Mutating a nanobody against a Flavobacterium DKNYY family protein

The target was a DKNYY family protein from an unclassified Flavobacterium, possibly a single domain of it.

Target sequence: MKYITILVFLFGLNMFAQDSIVMKQSKSVMFSNWYVFYADSTFKHYFQTDDGQMWFGVGNYEDKGRKRILKFKDPDLNFKWIVKAHYESNFERILTRKKSRFKSKDYYHTSRRKFVYFEPVKKQ

Starting nanobody, numbered sequentially along the chain: EVQLVESGGGLVQAGGSLRLSCAASGSTLSDNDNRWYRQAPGKQRELVASIDSDGDTEYVDSVKGRFTISRDNAENTLYLQMNSLKPEDTAVYYCWDFKISPDPEYYWGQGTQVTVSS

Predicted starting complex, target first:
């Protein structure tokens, strides 16, 4: 019992040792669009525009089957680096897991397709 | 400390060519997204060309077919080959380095002047 709990905990810690999973929109060269998902069910979102602006948001996520439901929070006005970014808050997004990718509505109209895909970014 | 050092700018006649270089230290460009921007007098800074960490490239319409962005991973250097230069290409050119990460940081070069005379 004790060793099984330790192994599960150590395996879980190894999963969390990466601290985050970064999911980037594929086929995005003139802009960058990515989520950072943490094991504590928090996330960050960044959208780097072609003119160099940064759109930033944070919130919590919940997994329901293949869906990851993102709830954006209102800004914490004590973030001094928020001044360089447009803060996005107070809305929801839904991502649908497709193997190792997330399928998403194209919220920023980055393509002619209705949906875009987010892929994991390898750690270096 | 990340440093981006641009070079290769200068004065050139219309129809001519220039090759801009951006040597990086403290950052591995091939892991990142890189861009060239330019700013003409009295105008806002604009994107020119982009290369992502996978090596995929994209250009604004006004430079397509004339400009080529590339990266030498061994030399950790970003390039912009500019052919068929026009007076409208006169600007300060900036390289830009950006890593997609949980806490993103991006860096600008100091800029290099390109002047295209008619």
């Amino acid at each position: 019992m004790k060793y099984i709990t330790i192994l599960v905990f150590l395996f879980g810690l190894n999963m969390f040792a990466q601290d985050s999973i970064v999911m980037k929109q594929s086929k995005s060269v003139m802009f960058s669009n990515w989520y950072v998902f943490y094991a504590d069910s928090t996330f960050k979102h960044y959208f780097q525009t072609d003119d160099g602006q940064m759109w930033f948001g944070v919130g919590n996520y919940e997994d329901k089957g293949r869906k990851r439901i993102l709830k954006f929070k209102d800004p914490d006005l004590n973030f001094k680096w928020i001044v360089k970014a447009h803060y996005e808050s107070n809305f929801e997004r839904i991502l649908t897991r497709k193997k190792s990718r997330f399928k998403s509505k194209d919220y920023y109209h980055t393509s002619r397709r209705k949906f875009v895909y987010f892929e994991p970014v390898k750690k270096q | 400390e990340v440093q981006l050092v641009e070079s290769g700018g200068g004065l050139v006649q219309a129809g001519g060519s220039l090759r801009l270089s951006c040597a990086a230290s403290g950052s591995t460009l091939s892991d990142n997204d890189n861009r060239w921007y330019r700013q003409a007098p009295g105008k806002q800074r604009e994107l020119v060309a982009s290369i992502d960490s996978d090596g995929d490239t994209e250009y604004v319409d006004s430079v397509k077919g004339r400009f080529t962005i590339s990266r030498d991973n061994a030399e950790n250097t970003l390039y912009l080959q500019m052919n068929s230069l026009k007076p409208e290409d006169t600007a300060v050119y900036y390289c830009w380095d950006f890593k997609i990460s949980p806490d993103p940081e991006y860096y600008w070069g100091q800029g290099t002047q390109v002047t295209v005379s008619s």

All structures and binding effects described here were computed and, however plausible, have not been measured.

The first variant changed serine 53 to leucine in CDR2, and proline 102 to glutamate and tyrosine 106 to serine in CDR3. Predicted affinity increased. Ser53 had no stable partner, whereas leucine lay against target Lys24 and Val121, probably burying nonpolar surface. Glu102 kept proline's backbone hydrogen bonds to target Lys44 and Tyr46, left Val22, and hydrogen-bonded to Tyr38. Position 106 gave up only marginal contacts. No mutation could be credited alone, and all three entered the working design.

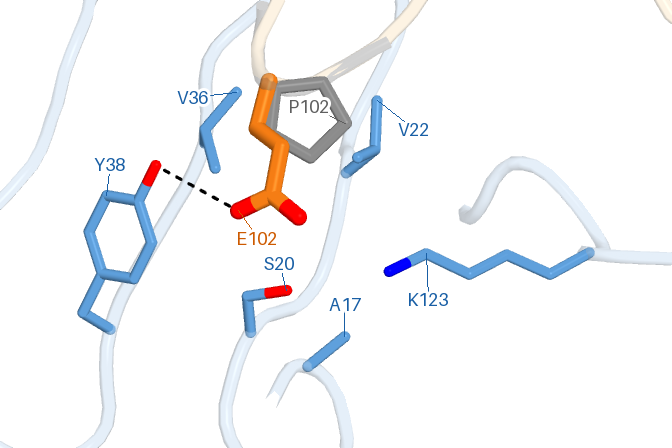
Proline 102 to glutamate, with the old side chain gray, the new one orange, and target residues including Val22, Val36 and Tyr38 blue. Each close-up shows one of several predicted models, with close polar atoms joined by dashes; a bond that most other predictions lack is treated as absent in the text.

Next came aspartate 31 to lysine in CDR1, with isoleucine 51 to methionine and aspartate 52 to asparagine in CDR2. Together they increased predicted affinity. Asn52 stayed against target Val29 and added a hydrogen bond to the Ser28 backbone, a plausible gain since an amide can donate where a carboxylate cannot. Position 31 still touched target Gln124, and position 51 remained peripheral. All three were carried forward.

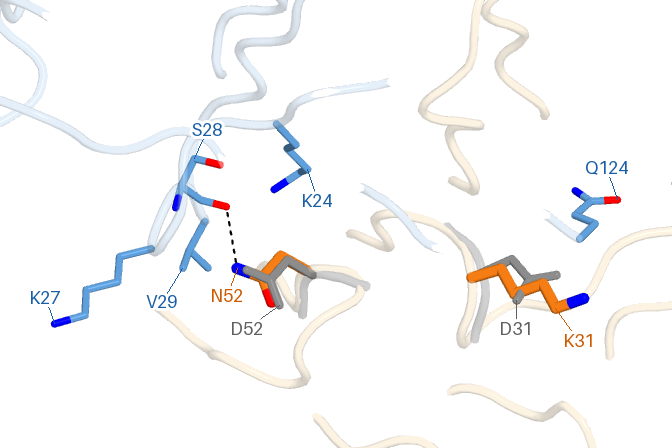
Aspartate 52 to asparagine and aspartate 31 to lysine, with target Ser28, Val29 and Gln124.

Combining tyrosine 59 to phenylalanine, serine 101 to tyrosine and aspartate 103 to methionine decreased predicted affinity sharply. Uncharged methionine could not replace Asp103's salt bridge to target Lys44, and the neighboring Glu102 lost its backbone bond to that lysine. Positions 59 and 101 kept their contacts, so the loss around Lys44 was the likeliest cause.

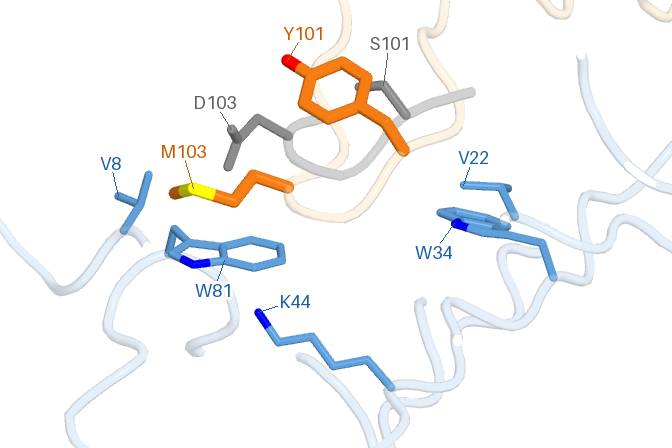
Serine 101 to tyrosine and aspartate 103 to methionine, with target Trp34 and Lys44.

Aspartate 33 to tryptophan, leucine 53 to glutamine and proline 104 to valine brought a large decrease in predicted affinity. Trp33 traded a hydrogen bond to target Ser32 for contact with Ser28, Gln53 no longer reached target Val121, and Val104 lost target Trp34. The binder's Glu102 also left target Tyr38, and its Asp54 sat near the like charge of target Glu119. The damage was too widespread to assign.

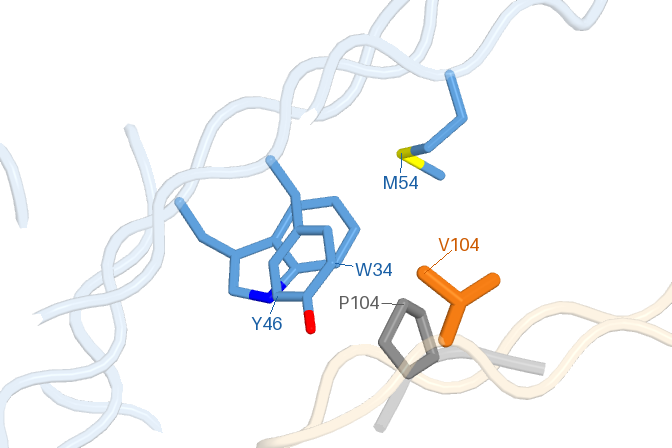
Proline 104 to valine, with target Trp34, Tyr46 and Met54.

With threonine 57 to serine, isoleucine 100 to threonine and glutamate 102 to phenylalanine, predicted affinity decreased steeply. Ser57 stayed peripheral, and Thr100 still met target Lys24 and Trp34. Phe102 touched target Ala17 and Val36 but lost the side-chain hydrogen bonds to Ser20 and Tyr38 and the backbone bonds to Lys44 and Tyr46. The binder's Asp103 salt bridge also broke, suggesting that the ring had displaced this stretch of CDR3.

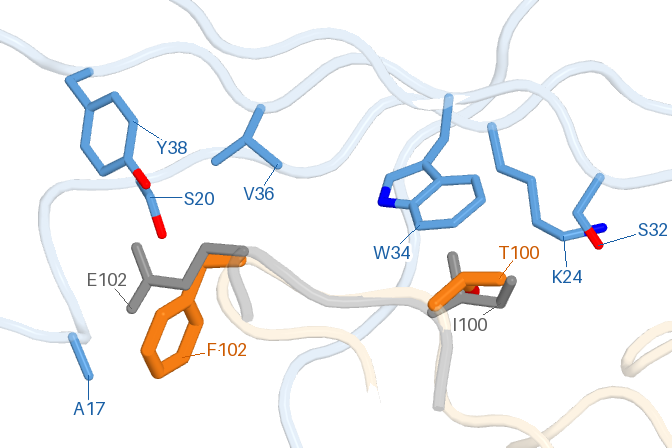
Glutamate 102 to phenylalanine and isoleucine 100 to threonine, with target Lys24, Trp34, Val36 and Tyr38.

Another variant carried aspartate 33 to proline, arginine 35 to methionine and serine 50 to tyrosine. Its predicted affinity decreased greatly, and it could not be placed reliably on the target. The original residues had hydrogen-bonded to target Ser32 and the backbones of Thr49 and Val29, respectively. Proline and methionine lack polar groups for that work, and tyrosine may have been too bulky.

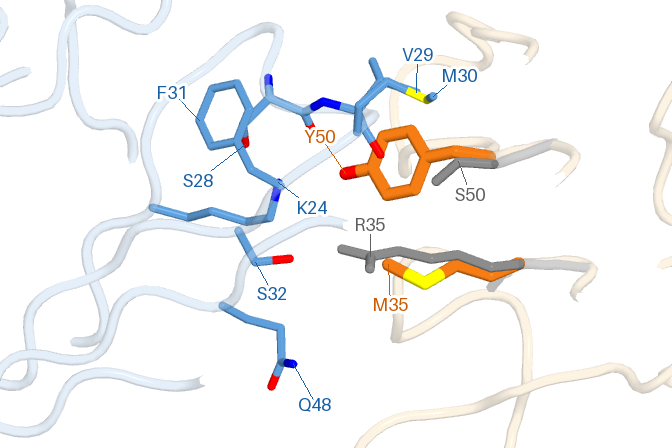
Arginine 35 to methionine and serine 50 to tyrosine, laid onto the earlier pose, with target Val29, Met30 and Gln48.

Arginine 35 to glutamate, threonine 57 to lysine and proline 104 to histidine decreased predicted affinity by a wide margin. The nanobody was modelled in a different pose, with Glu35 paired to target Arg66, His104 among target Lys64, Ile69, Glu92 and Ile94, and Lys57 without a stable partner. These contacts apparently could not replace Arg35's bond to target Thr49 and Pro104's seat against target Trp34, Tyr46 and Met54.

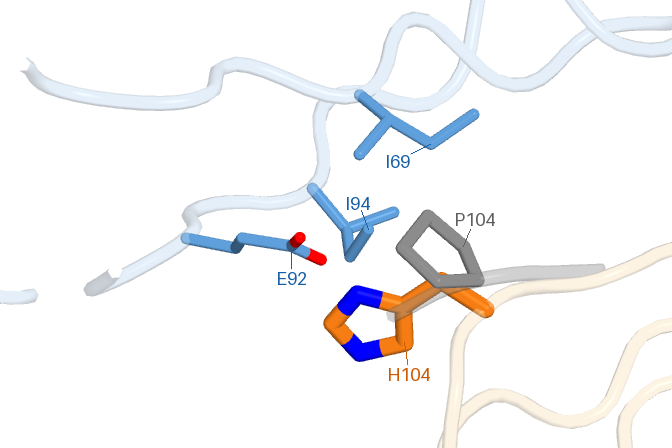
Proline 104 to histidine, with the old binder laid onto the new pose beside target Ile69, Glu92 and Ile94.

Lysine 31 to arginine, tried alone, left predicted affinity essentially unchanged. Both long, positive side chains rested against target Gln124, so the guanidinium group seemed to add nothing. The working design kept lysine.

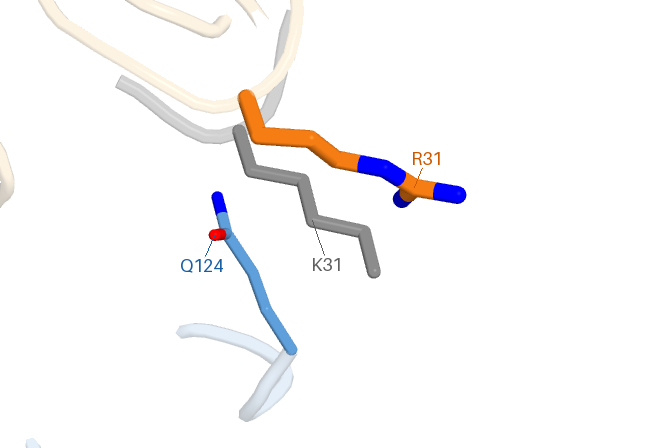
Lysine 31 to arginine, with target Gln124.

Proline 104 to leucine, also alone, caused a large decrease in predicted affinity. Leucine kept target Tyr46 and Met54 and reached Trp81, but lost Trp34, while the binder's Glu102 came away from target Tyr38. The valine variant had shown those same losses. Proline's ring restricts the backbone, so it probably shaped the loop as well as fitting against the tryptophan, something hydrophobicity alone could not supply.

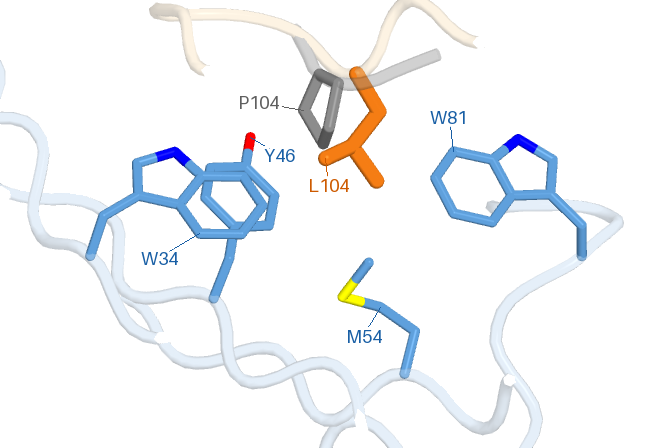
Proline 104 to leucine, with target Trp34, Tyr46, Met54 and Trp81.

When proline 104 to leucine was joined by tyrosine 59 to arginine and aspartate 103 to serine, predicted affinity again decreased sharply. Contacts with target Trp34 and Tyr38 disappeared as before, and Ser103 merely grazed target Tyr46 in place of the Lys44 salt bridge. Arg59 stayed marginal. Because Leu104 was already costly, this said little about the other mutations.

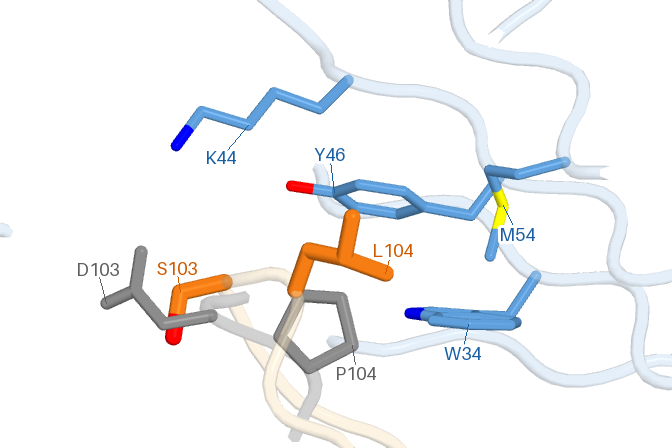
Proline 104 to leucine and aspartate 103 to serine, with target Trp34, Lys44, Tyr46 and Met54.

The combination of arginine 35 to histidine, aspartate 56 to tryptophan and glutamate 58 to isoleucine decreased predicted affinity greatly. No dependable pose emerged. Histidine may have been too short to reach the target's Thr49 backbone as arginine had. However, Glu58 had lain against target Val29 and Met30, and a large ring had replaced the peripheral Asp56, so the cause remained open.

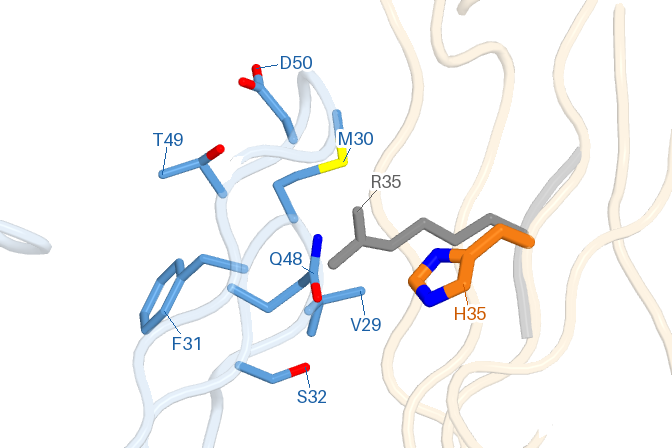
Arginine 35 to histidine, laid onto the earlier pose, with target Gln48, Thr49 and Asp50.

Lysine 31 to glutamate, serine 101 to glycine and glutamate 102 back to proline made no appreciable difference to predicted affinity. Glu31 let go of target Gln124, while Gly101 kept the backbone bond to target Trp34. Pro102 gave up target Ser20 and Tyr38, regained Val22, and preserved the backbone bonds to Lys44 and Tyr46. Unless opposing effects cancelled, the main chain here mattered more than glutamate's side-chain bonds. The working design stayed as it was.

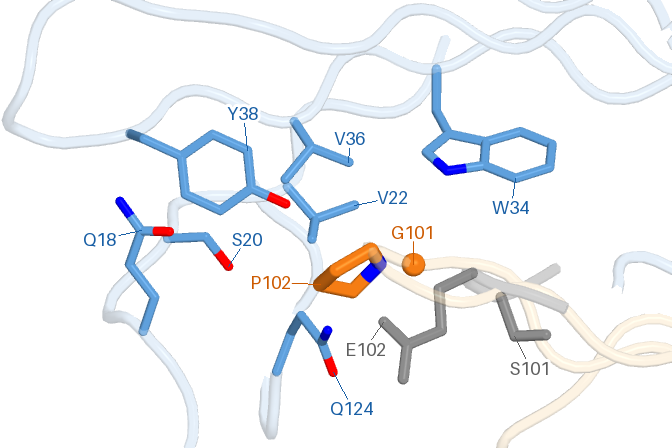
Glutamate 102 to proline and serine 101 to glycine, with target Val22, Trp34, Val36 and Tyr38.

A variant with leucine 53 to phenylalanine, glutamate 58 to isoleucine and glutamate 102 to leucine showed a steep decrease in predicted affinity. Its placement was too uncertain to read new contacts. The mutations altered residues facing target Lys24 and Val121, Val29 and Met30, and Val36 and Tyr38, respectively. Ile58 had also appeared in an earlier variant without a reliable pose, which made it suspect without isolating it.

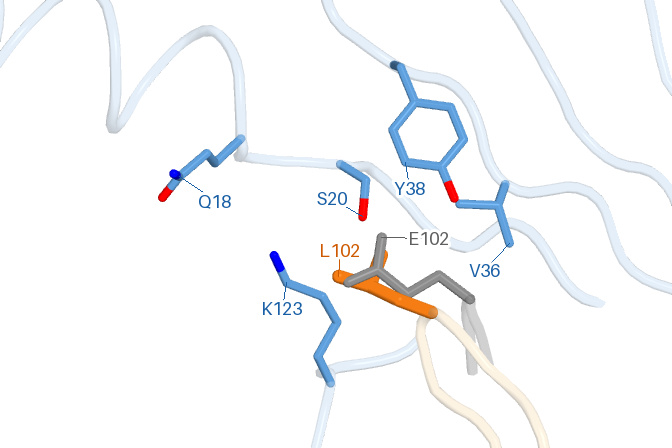
Glutamate 102 to leucine, with target Ser20, Val36 and Tyr38.

Phenylalanine 98 to leucine, on its own in CDR3, increased predicted affinity. Leucine kept contact with target Trp34 and Gln48 and lost Met54. The contacts did not explain the gain, though a smaller, flexible hydrophobic side chain may have fitted more comfortably. Leu98 joined the working design.

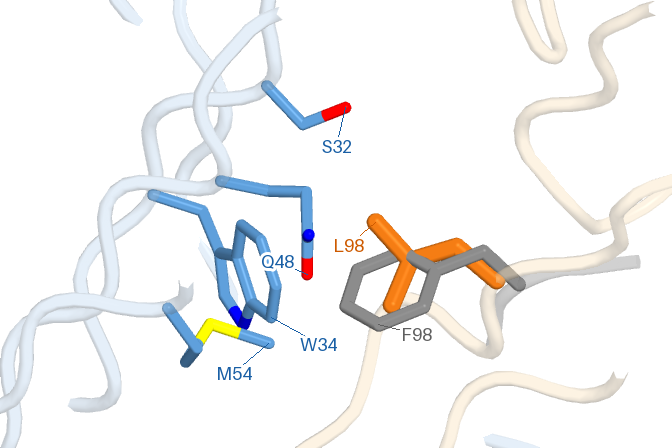
Phenylalanine 98 to leucine, with target Trp34, Gln48 and Met54.

Isoleucine 100 to serine decreased predicted affinity greatly. Isoleucine had nestled against target Lys24 and Trp34, and serine held neither. The binder's Leu53, Leu98 and Glu102 also lost contact with target Lys24, Gln48 and Val36, respectively, despite gains elsewhere. Nonpolar bulk at position 100 probably helped seat the surrounding residues.

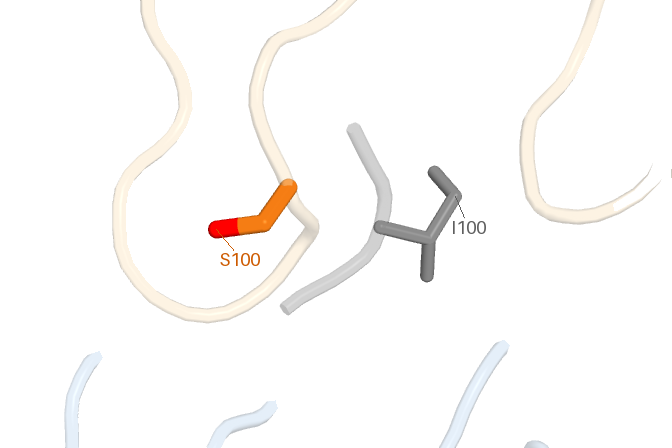
Isoleucine 100 to serine, with the old binder laid onto the new pose and no target residue near enough to draw.

Lysine 31 to isoleucine, aspartate 33 to glutamate and isoleucine 100 to leucine gave a decrease in predicted affinity. Glu33 retained aspartate's salt bridge to target Lys24 and hydrogen bond to Ser32, and Leu100 still met target Lys24 and Trp34. Ile31 lost target Gln124, including a backbone bond, but the Glu31 variant had left that residue without evident cost. A subtler misfit at 33 or 100 was therefore possible.

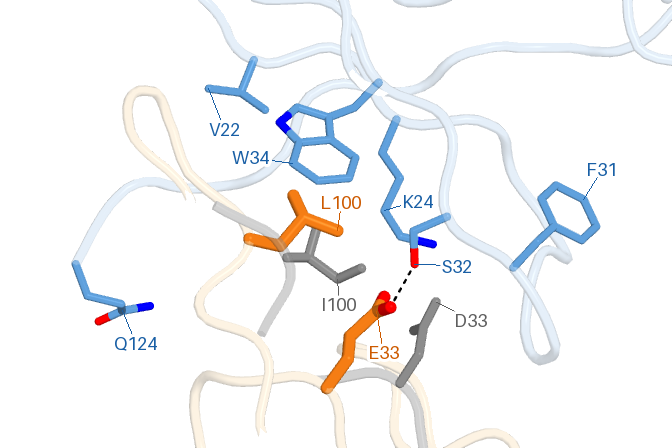
Isoleucine 100 to leucine and aspartate 33 to glutamate, with target Lys24, Ser32 and Trp34.

For serine 50 to arginine in CDR2, the result was a large decrease in predicted affinity. Arginine kept serine's hold on target Val29 and added packing and a hydrogen bond to the Met30 backbone. However, the binder's framework Leu47 lost target Met30 and Asp50, and its Glu102 lost packing against target Tyr38. The long side chain probably crowded a space suited to serine, consistent with the tyrosine variant.

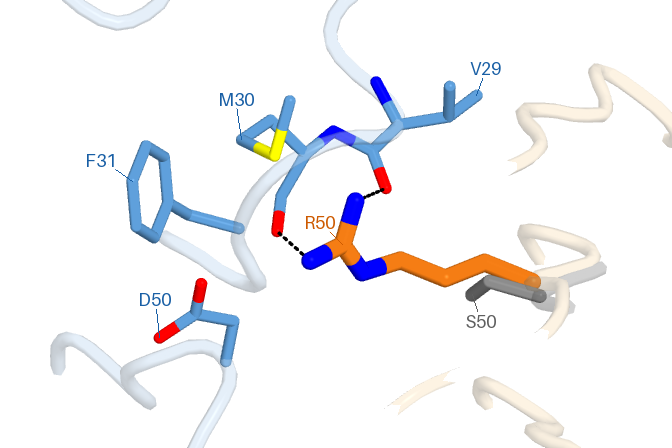
Serine 50 to arginine, with target Val29, Met30 and Asp50.

The best design overall carried Lys31, Met51, Asn52, Leu53, Leu98, Glu102 and Ser106. Its predicted affinity was greatly increased over the start, and its interface was modelled with confidence.

Final sequence: EVQLVESGGGLVQAGGSLRLSCAASGSTLSKNDNRWYRQAPGKQRELVASMNLDGDTEYVDSVKGRFTISRDNAENTLYLQMNSLKPEDTAVYYCWDLKISEDPESYWGQGTQVTVSS

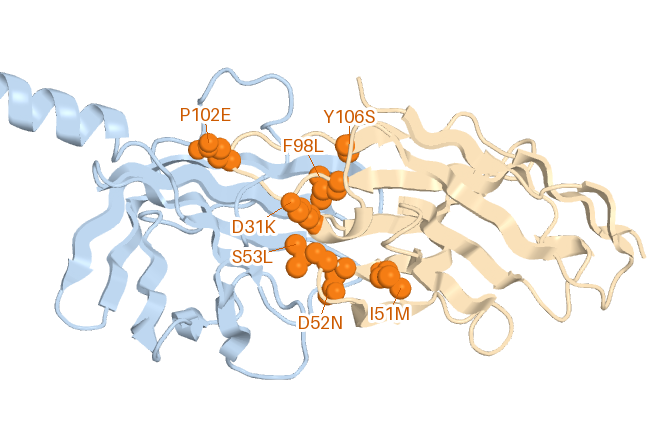
The final complex, with the target pale blue, the binder pale orange, and side chains that differ from the start as orange spheres.

For this target, the predictions favor a precisely shaped CDR3 around target Trp34. The clearest support, from single mutations, is for proline at binder position 104, isoleucine over serine at 100, and leucine over phenylalanine at 98. Binder positions 101 and 102 should keep their backbone bonds to target Trp34, Lys44 and Tyr46, with glutamate or proline at 102. Asp103 is worth keeping opposite target Lys44, although it was never changed alone.

Elsewhere, the predictions favor a small serine at binder position 50, beside target Val29, leaving Leu47 room to pack. Combined mutations give weaker support for the binder's Asp33 at target Lys24 and Ser32, Arg35 at the Thr49 backbone, Asn52 at Ser28, Leu53 at Lys24 and Val121, and Glu58 at Val29 and Met30. Binder position 31 accepts lysine or arginine. The changes to avoid are bulk at 50, a small polar residue at 100, replacement of Pro104, and probably a large hydrophobic side chain at 102.